# Side-chain changes in a minibinder against a DUF6932 family protein

Target, a DUF6932 family protein from Methylobacteriaceae (possibly one domain of it): MRSMAGTKFDYAPLLAPGRHYRHLTEIEDLCVKPFLNSEVRPNLFARLCTFVQTIKSAAICCEILVNGSFLTVKNDPSDVDVALLMDPDVAESLNADQEAIIDAINDNIFIDKVDAFAETLFPIGHASFRLDGNERLWSEQYGSEHNGVYLKGIAVLRVGETDVGLRIRR

Starting minibinder, 70 residues: QEDIDFLELQELAEADDVEALLEMFAEQAEIDAQSPEGESKSYRVGRPIASGYFLERGQEEKAALFKDRR

Computed backbone of the complex, before any changes:
Amino acid sequence: MRSMAGTKFDYAPLLAPGRHYRHLTEIEDLCVKPFLNSEVRPNLFARLCTFVQTIKSAAICCEILVNGSFLTVKNDPSDVDVALLMDPDVAESLNADQEAIIDAINDNIFIDKVDAFAETLFPIGHASFRLDGNERLWSEQYGSEHNGVYLKGIAVLRVGETDVGLRIRR
Amino acid sequence: QEDIDFLELQELAEADDVEALLEMFAEQAEIDAQSPEGESKSYRVGRPIASGYFLERGQEEKAALFKDRR
Repeated sequence: MRSMAGTKFDYAPLLAPGRHYRHLTEIEDLCVKPFLNSEVRPNLFARLCTFVQTIKSAAICCEILVNGSFLTVKNDPSDVDVALLMDPDVAESLNADQEAIIDAINDNIFIDKVDAFAETLFPIGHASFRLDGNERLWSEQYGSEHNGVYLKGIAVLRVGETDVGLRIRR
Repeated sequence: QEDIDFLELQELAEADDVEALLEMFAEQAEIDAQSPEGESKSYRVGRPIASGYFLERGQEEKAALFKDRR
């Protein structure tokens, strides 16, 4: 029988397990300013800022969850992992410009180095609610890492009015 | 149909090359005008990205240049 314990967490997390509501300036203080020797983190953060500002300007109400090695002590992460979560009524009412943005996110062509997907989070009892966990979504919400050995905290940015945070299972 | 390259767009925006960005969008708008399918998704998405880049840097006058369709 193989042991999976302790095998894959190369870098210590910056946040305790769970969701941490943050503004972009707080993410900069956590993920950029302490890394004086990183040549990549300032650009990664700038691209995250463009991602968030573009969503704000498009008036897409959501939560943006930041995860991955960007939220660890790794000096030079390759990207920023992002999940964008919408309420069902927001997803149903997107105009053509907003839909094109969501499509670009899910086609992985929206903003280079921001590795993102967008999802609708349905409440229990909705016809589209999925009882089985979505491994990708679960990982983004709870900050799972390699082989599930460590849970790490995620940073959450709230854009506009949303009830997404009330529905996320803990 | 030719499409805006979002990586090139981001590099131009990071270089503060507003003239090159405006030319990029004008060229795409001309291509889209000749297309039976109309406005491309890359044009729809690229303009907000360019605008968002300048807005997050507090450059509202530059950002406004990318809000209007051509």

The site combined a largely polar helical stretch of the target, from Asn43 to Ser57, with a second stretch where Asp97 and Asp103 lay among the nonpolar Ala100, Ile101 and Ala104. A target loop added Ile109, Phe110, Ile111 and Asp112. All structures and binding outcomes described here were predicted by computation, and none came from an assay.

The starting binder used its first and third helices. In helix 1, Phe6, Leu7 and Gln10 lay along the target loop, while Glu14 reached target Asn43 and Arg47. In helix 3, Lys41 and Arg44 paired with target aspartates, Val45, Pro48 and Ile49 covered nonpolar surface, and Leu55 and Glu56 rested against target Gln53. Each mutant was built from the best design so far and compared with it.

## Helix 3 and the edge of helix 1

The first mutant combined p.Arg44Lys, p.Leu55Phe and p.Glu56Pro, and the predicted effect was strongly negative. Binder Arg44 had formed a salt bridge with target Asp97, Leu55 had leaned on target Gln53, and Glu56 on target Cys49 and Gln53. The mutant could not be placed reliably, so its contacts were unknown. Proline lacks the backbone NH that a helix uses for hydrogen bonding, which made it a plausible culprit, although it was not tested alone.

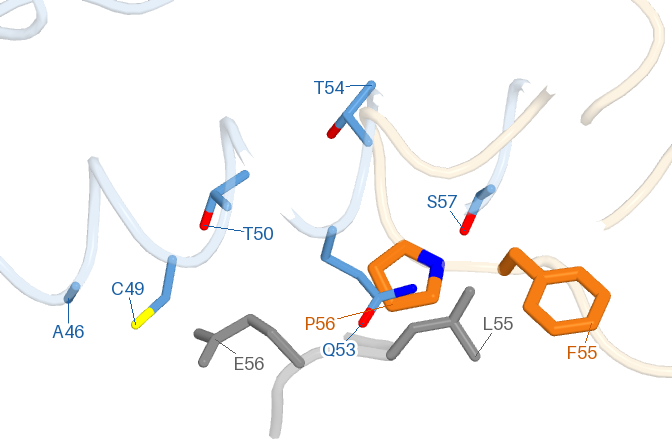
Binder p.Glu56Pro and p.Leu55Phe laid onto the earlier pose near target Cys49, Gln53 and Ser57, with old side chains gray, new ones orange and target residues blue. Here and below, any dashes link polar atoms that lie close in one sampled model; the discussion ignores those that don't recur across predictions.

For p.Glu11Ala, in helix 1, the predicted effect was neutral. Neither glutamate nor alanine kept a steady contact with the target, which probably explained why losing the charge mattered so little. The change was not kept.

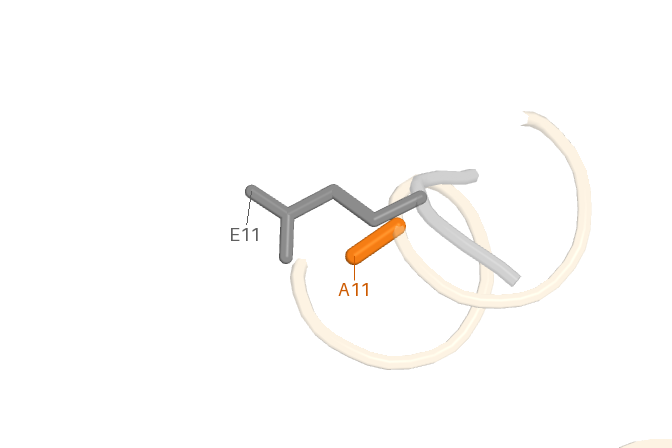
Binder p.Glu11Ala, with no target residue near enough to be drawn.

Removing a hydroxyl from helix 3 with p.Tyr53Phe had a strongly negative predicted effect. The tyrosine had only grazed target Thr50, whereas the phenylalanine settled against it, and binder Pro48 lost its contact with target Ile101. The helix may have shifted, but these small differences did not readily explain so large a loss.

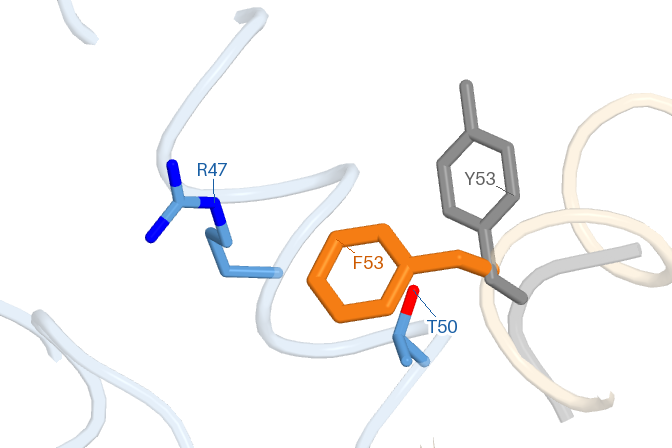
Binder p.Tyr53Phe beside target Arg47 and Thr50.

One turn back along the helix, p.Ile49Gln also gave a large negative predicted effect. Binder Ile49 had sat against the ring of target Phe110, and with glutamine no dependable binding arrangement emerged. A polar amide presumably made a poor substitute for a branched hydrocarbon here, since burying it would cost hydrogen bonds to water that a nonpolar patch could not repay.

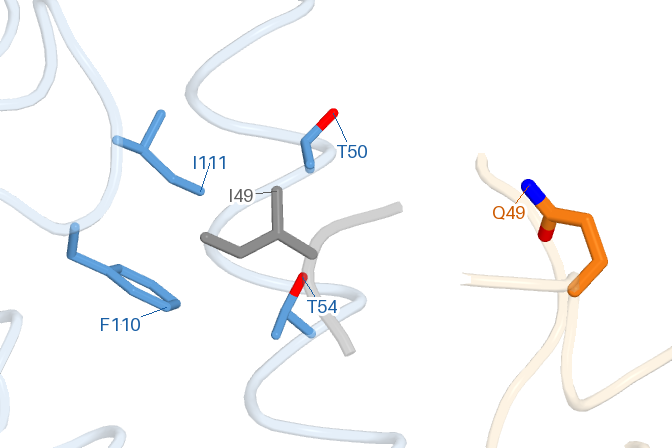
Binder p.Ile49Gln laid onto the earlier pose, with target Thr50, Thr54, Phe110 and Ile111.

## The target loop and the neighbouring helices

The predicted effect of p.Phe6Leu, p.Leu55Glu and p.Arg69Lys together was negative. Binder Phe6 had rested on target Ile109, while the smaller leucine only skimmed target Ile109 and Phe110. In the binder's tail, Lys69 failed to keep the salt bridge that arginine had made with target Asp97. There were gains too: binder Glu55 stayed against target Gln53 and added a hydrogen bond to target Ser57, and binder Gln10 met target Arg47. The losses apparently outweighed them, though no single change could be blamed.

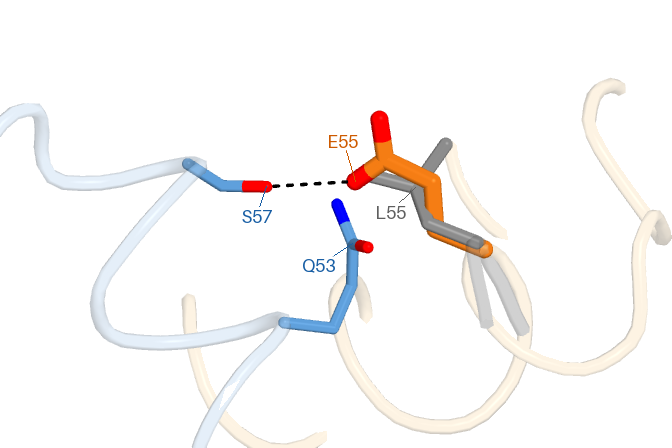
Binder p.Leu55Glu with target Gln53 and Ser57.

Next came p.Val45Met, p.Ile49His and p.Gly52Tyr, whose joint predicted effect was sharply negative. Binder Val45 had nestled among target Ala100, Ile101, Ala104 and Phe110, with binder Ile49 sharing that ring. Binder Gly52 had lain just within reach of target Thr50, Gln53 and Thr54. No trustworthy complex was obtained for the mutant. Larger side chains on successive turns may have held helix 3 away from the target, and histidine also brought polarity to a nonpolar contact.

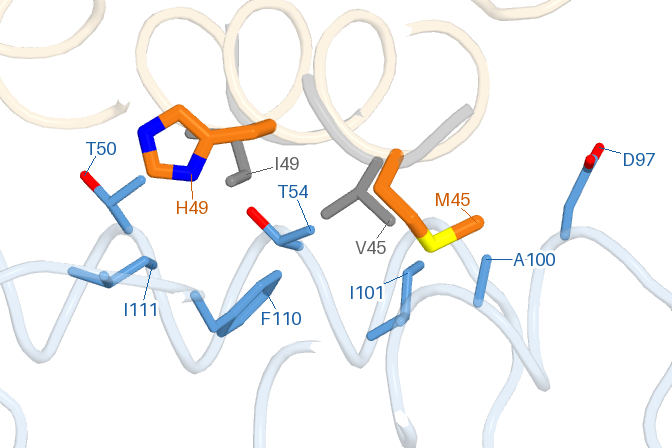
Binder p.Val45Met and p.Ile49His laid onto the earlier pose, near target Ala100, Ile101, Phe110 and Ile111.

## Along the target helix from Asn43 to Ser57

Reversing a charge in helix 1 with p.Glu14Arg had a strongly negative predicted effect. The glutamate had made a hydrogen bond to target Asn43 and a salt bridge with target Arg47. Arginine lost these and put a positive charge beside target Arg47, so attraction most likely turned into repulsion. Closer contact between binder Tyr53 and target Thr50 did not make up for it.

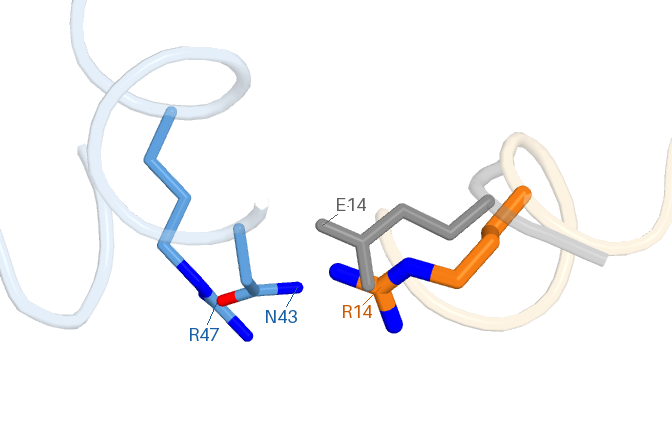
Binder p.Glu14Arg with target Asn43 and Arg47.

With p.Glu56Phe, in helix 3, the predicted effect was positive. The glutamate had lain against target Cys49 and Gln53 without a salt bridge to use its charge. Phenylalanine kept those neighbours and extended to target Ala46. An aromatic ring probably suited the small, nonpolar alanine and cysteine side chains better than a carboxylate did. This mutant replaced the starting sequence as the best design so far.

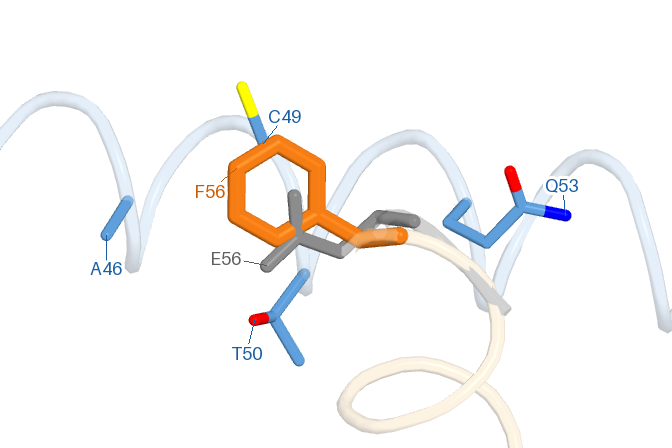
Binder p.Glu56Phe among target Ala46, Cys49, Thr50 and Gln53.

Adding p.Asp3Gly, p.Pro48Ser and p.Leu55Glu to that design produced a positive predicted effect. Binder position 3 had no lasting target contact before or after. Binder Pro48 had pressed against target Ile101, whereas serine merely brushed it and target Thr54. Binder Glu55 preserved leucine's contact with target Gln53 and hydrogen-bonded to target Ser57.

Elsewhere, binder Phe56 reached target Leu24, and binder Glu39 no longer sat near the like charge of target Asp97. Binder Arg44 and Val45 lost touch with target Ala100 and Ala104, respectively. The new hydrogen bond could have helped, as could removing a proline from within a helix, but their shares could not be separated. All three changes were carried forward.

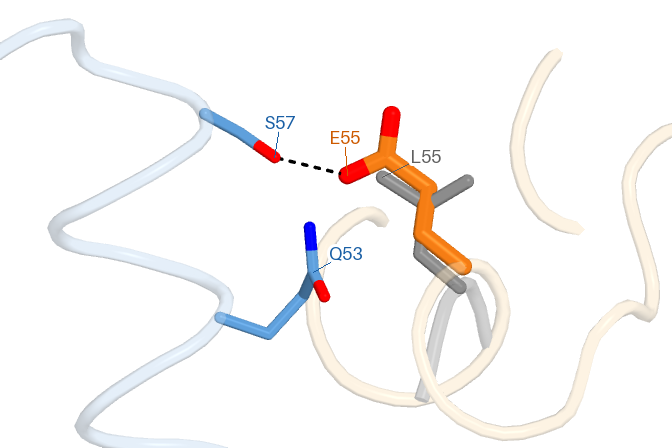
Binder p.Leu55Glu next to target Gln53 and Ser57.

## Helix 1 at target Ile109 and Phe110

A mutant carrying p.Phe6Leu, p.Leu7Lys and p.Gln59Asp was neutral in its predicted effect. In the best design so far, binder Phe6 lay across target Ile109 and Phe110, and leucine held only the former. Binder Lys7 rested against target Asp112 as leucine had, with no salt bridge seen, and binder loop position 59 stayed clear of steady contact. Binder Val45 regained target Ala104. Small gains and losses may have cancelled, and the changes were not kept.

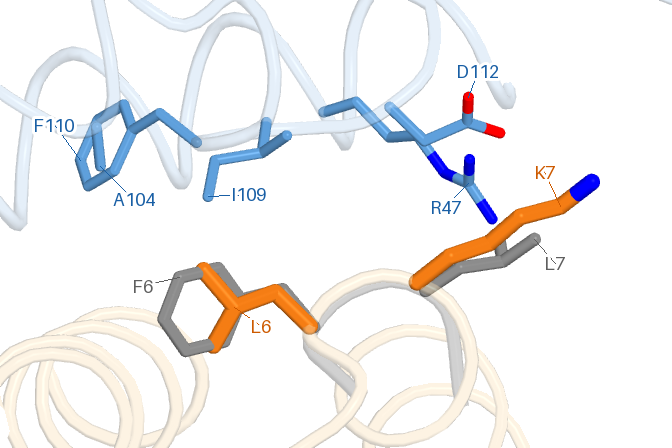
Binder p.Phe6Leu and p.Leu7Lys near target Ile109, Phe110 and Asp112.

When p.Phe6Leu came with p.Glu30Ala and p.Lys67Glu instead, the predicted effect was strongly negative. Leucine made only glancing contact with target Ile109 and Phe110, although binder Val45 again reached target Ala104. Binder positions 30, in helix 2, and 67, in the tail, had no stable target contact in either form. Poorer coverage of the loop may have contributed, but the contacts did not fully explain the gap from the previous mutant. Effects on the binder's own fold remained possible.

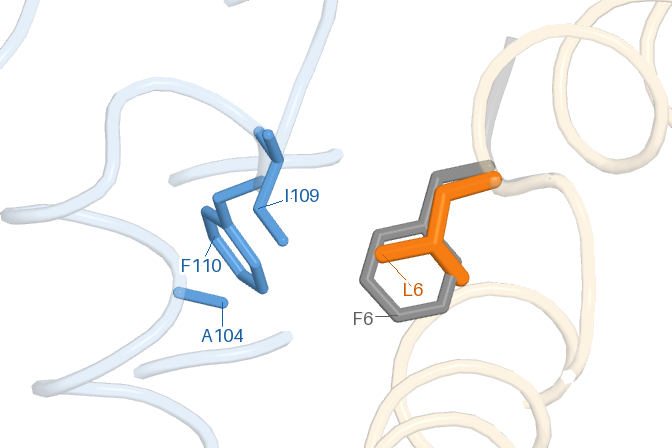
Binder p.Phe6Leu with target Ala104, Ile109 and Phe110.

## Polar contacts around the site

The change p.Glu55Gln had a negative predicted effect. Like glutamate, glutamine lay against target Gln53 and hydrogen-bonded to target Ser57, so the contacts offered no explanation. A carboxylate generally accepts stronger hydrogen bonds than an amide, which was one possible reason to favor the charged form.

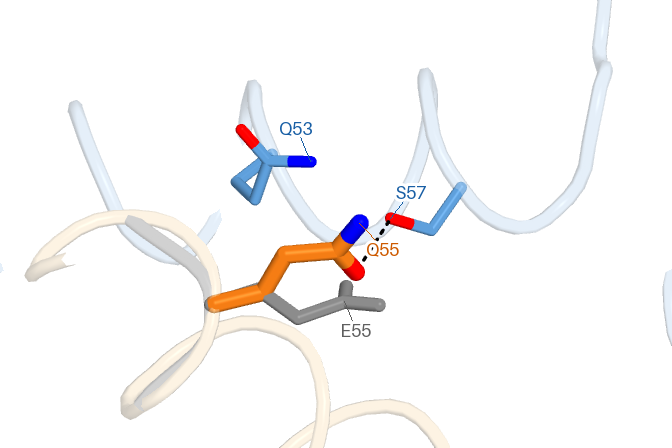
Binder p.Glu55Gln beside target Gln53 and Ser57.

Combining p.Gln10Phe, p.Lys41Glu and p.Phe56Trp gave a heavily negative predicted effect. Binder Gln10 had touched target Ile111 and hydrogen-bonded to the backbone of target Asp112. The phenylalanine ring, unable to make that bond, met target Arg47 and Thr50 instead. Binder Glu41 stayed on target Ala100, but faced target Asp103 with a like charge where lysine had made a salt bridge. Binder Trp56 kept target Cys49 and Gln53 while trading target Leu24 for Ala46, and binder Ile49 lost target Ile111. The broken polar pairings looked the likelier cause, leaving tryptophan's own effect unresolved.

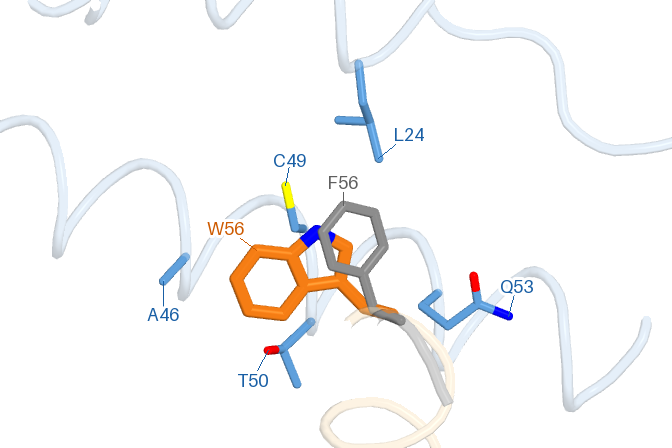
Binder p.Phe56Trp among target Leu24, Ala46, Cys49 and Gln53.

## Around target Thr50 and Thr54

For p.Glu14Gln, p.Ile49Leu and p.Tyr53Leu, the predicted effect was again strongly negative. Binder Glu14 had engaged target Asn43 and Arg47, Ile49 had covered target Phe110 and Ile111, and Tyr53 had lightly touched target Thr50. The mutant's placement was too uncertain to read contacts from. Neutralizing the partner of target Arg47 or altering the branching against the loop could each have hurt.

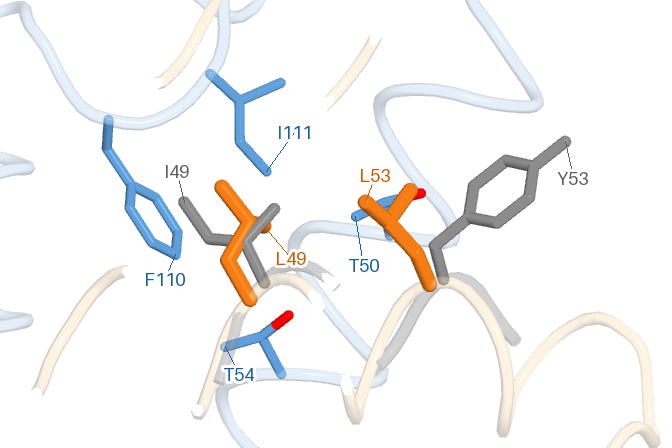
Binder p.Ile49Leu and p.Tyr53Leu with target Thr50, Thr54, Phe110 and Ile111.

The set p.Phe6Met, p.Gly52Gln and p.Glu55Arg had a large negative predicted effect. It replaced the ring on target Ile109 and Phe110, the glycine close to target Gln53 and Thr54, and the carboxylate bonded to target Ser57. No convincing bound structure resulted. Both mutants that gave binder position 52 a side chain fared this way, hinting at limited room, but both carried other changes.

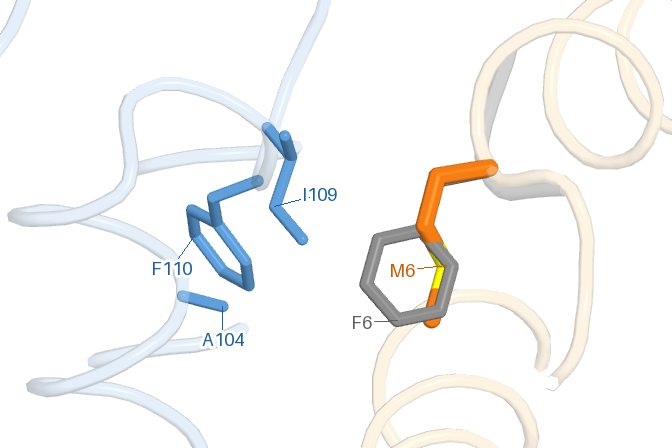
Binder p.Phe6Met laid onto the earlier pose, by target Ala104, Ile109 and Phe110.

Tried on the best design so far, p.Tyr53Phe had a neutral predicted effect. Both rings made only faint contact with target Thr50, and tyrosine was retained. The same change had been very costly in the starting design, so its effect seemed to depend on the surrounding sequence rather than on a fixed need for the hydroxyl.

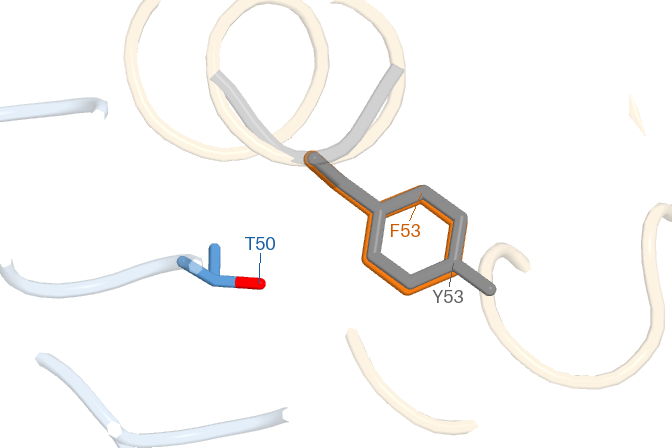
Binder p.Tyr53Phe beside target Thr50.

## The whole interface

The best design overall carried p.Asp3Gly, p.Pro48Ser, p.Leu55Glu and p.Glu56Phe. Relative to the start, their combined predicted effect was strongly positive, and the interface was modelled with confidence.

Final sequence: QEGIDFLELQELAEADDVEALLEMFAEQAEIDAQSPEGESKSYRVGRSIASGYFEFRGQEEKAALFKDRR

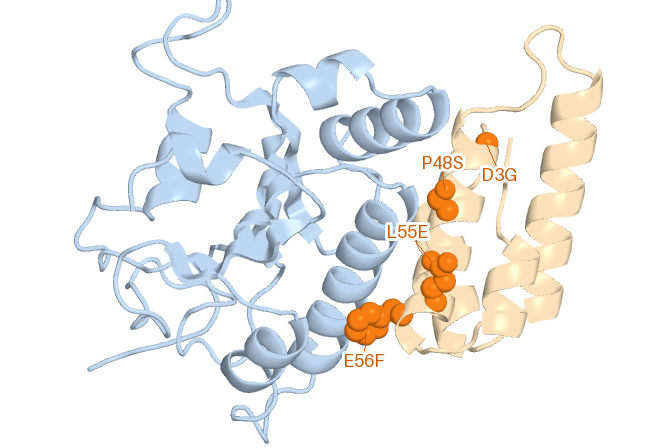
The whole final complex, with the target pale blue, the binder pale orange and the side chains that differ from the start as orange spheres.

The predictions favored a binder with a nonpolar centre: Phe6 on target Ile109 and Phe110, Val45 on target Ala100, Ile101 and Phe110, and Ile49 on target Phe110 and Ile111. They also favored phenylalanine at binder position 56, against target Leu24, Cys49 and Gln53, the only gain traced to a single change.

Around that centre they favored matched polar partners, most clearly binder Glu14 for target Asn43 and Arg47, and binder Glu55 for target Ser57. Binder Gln10 at the backbone of target Asp112, Lys41 at target Asp103 and Arg44 at target Asp97 fitted the same pattern, though they were changed only in combinations. The predictions argued against a like charge beside target Arg47 and a polar side chain at binder position 49. More tentatively, they disfavored an acid at binder position 41, added bulk at 45 or 52, and proline at 56.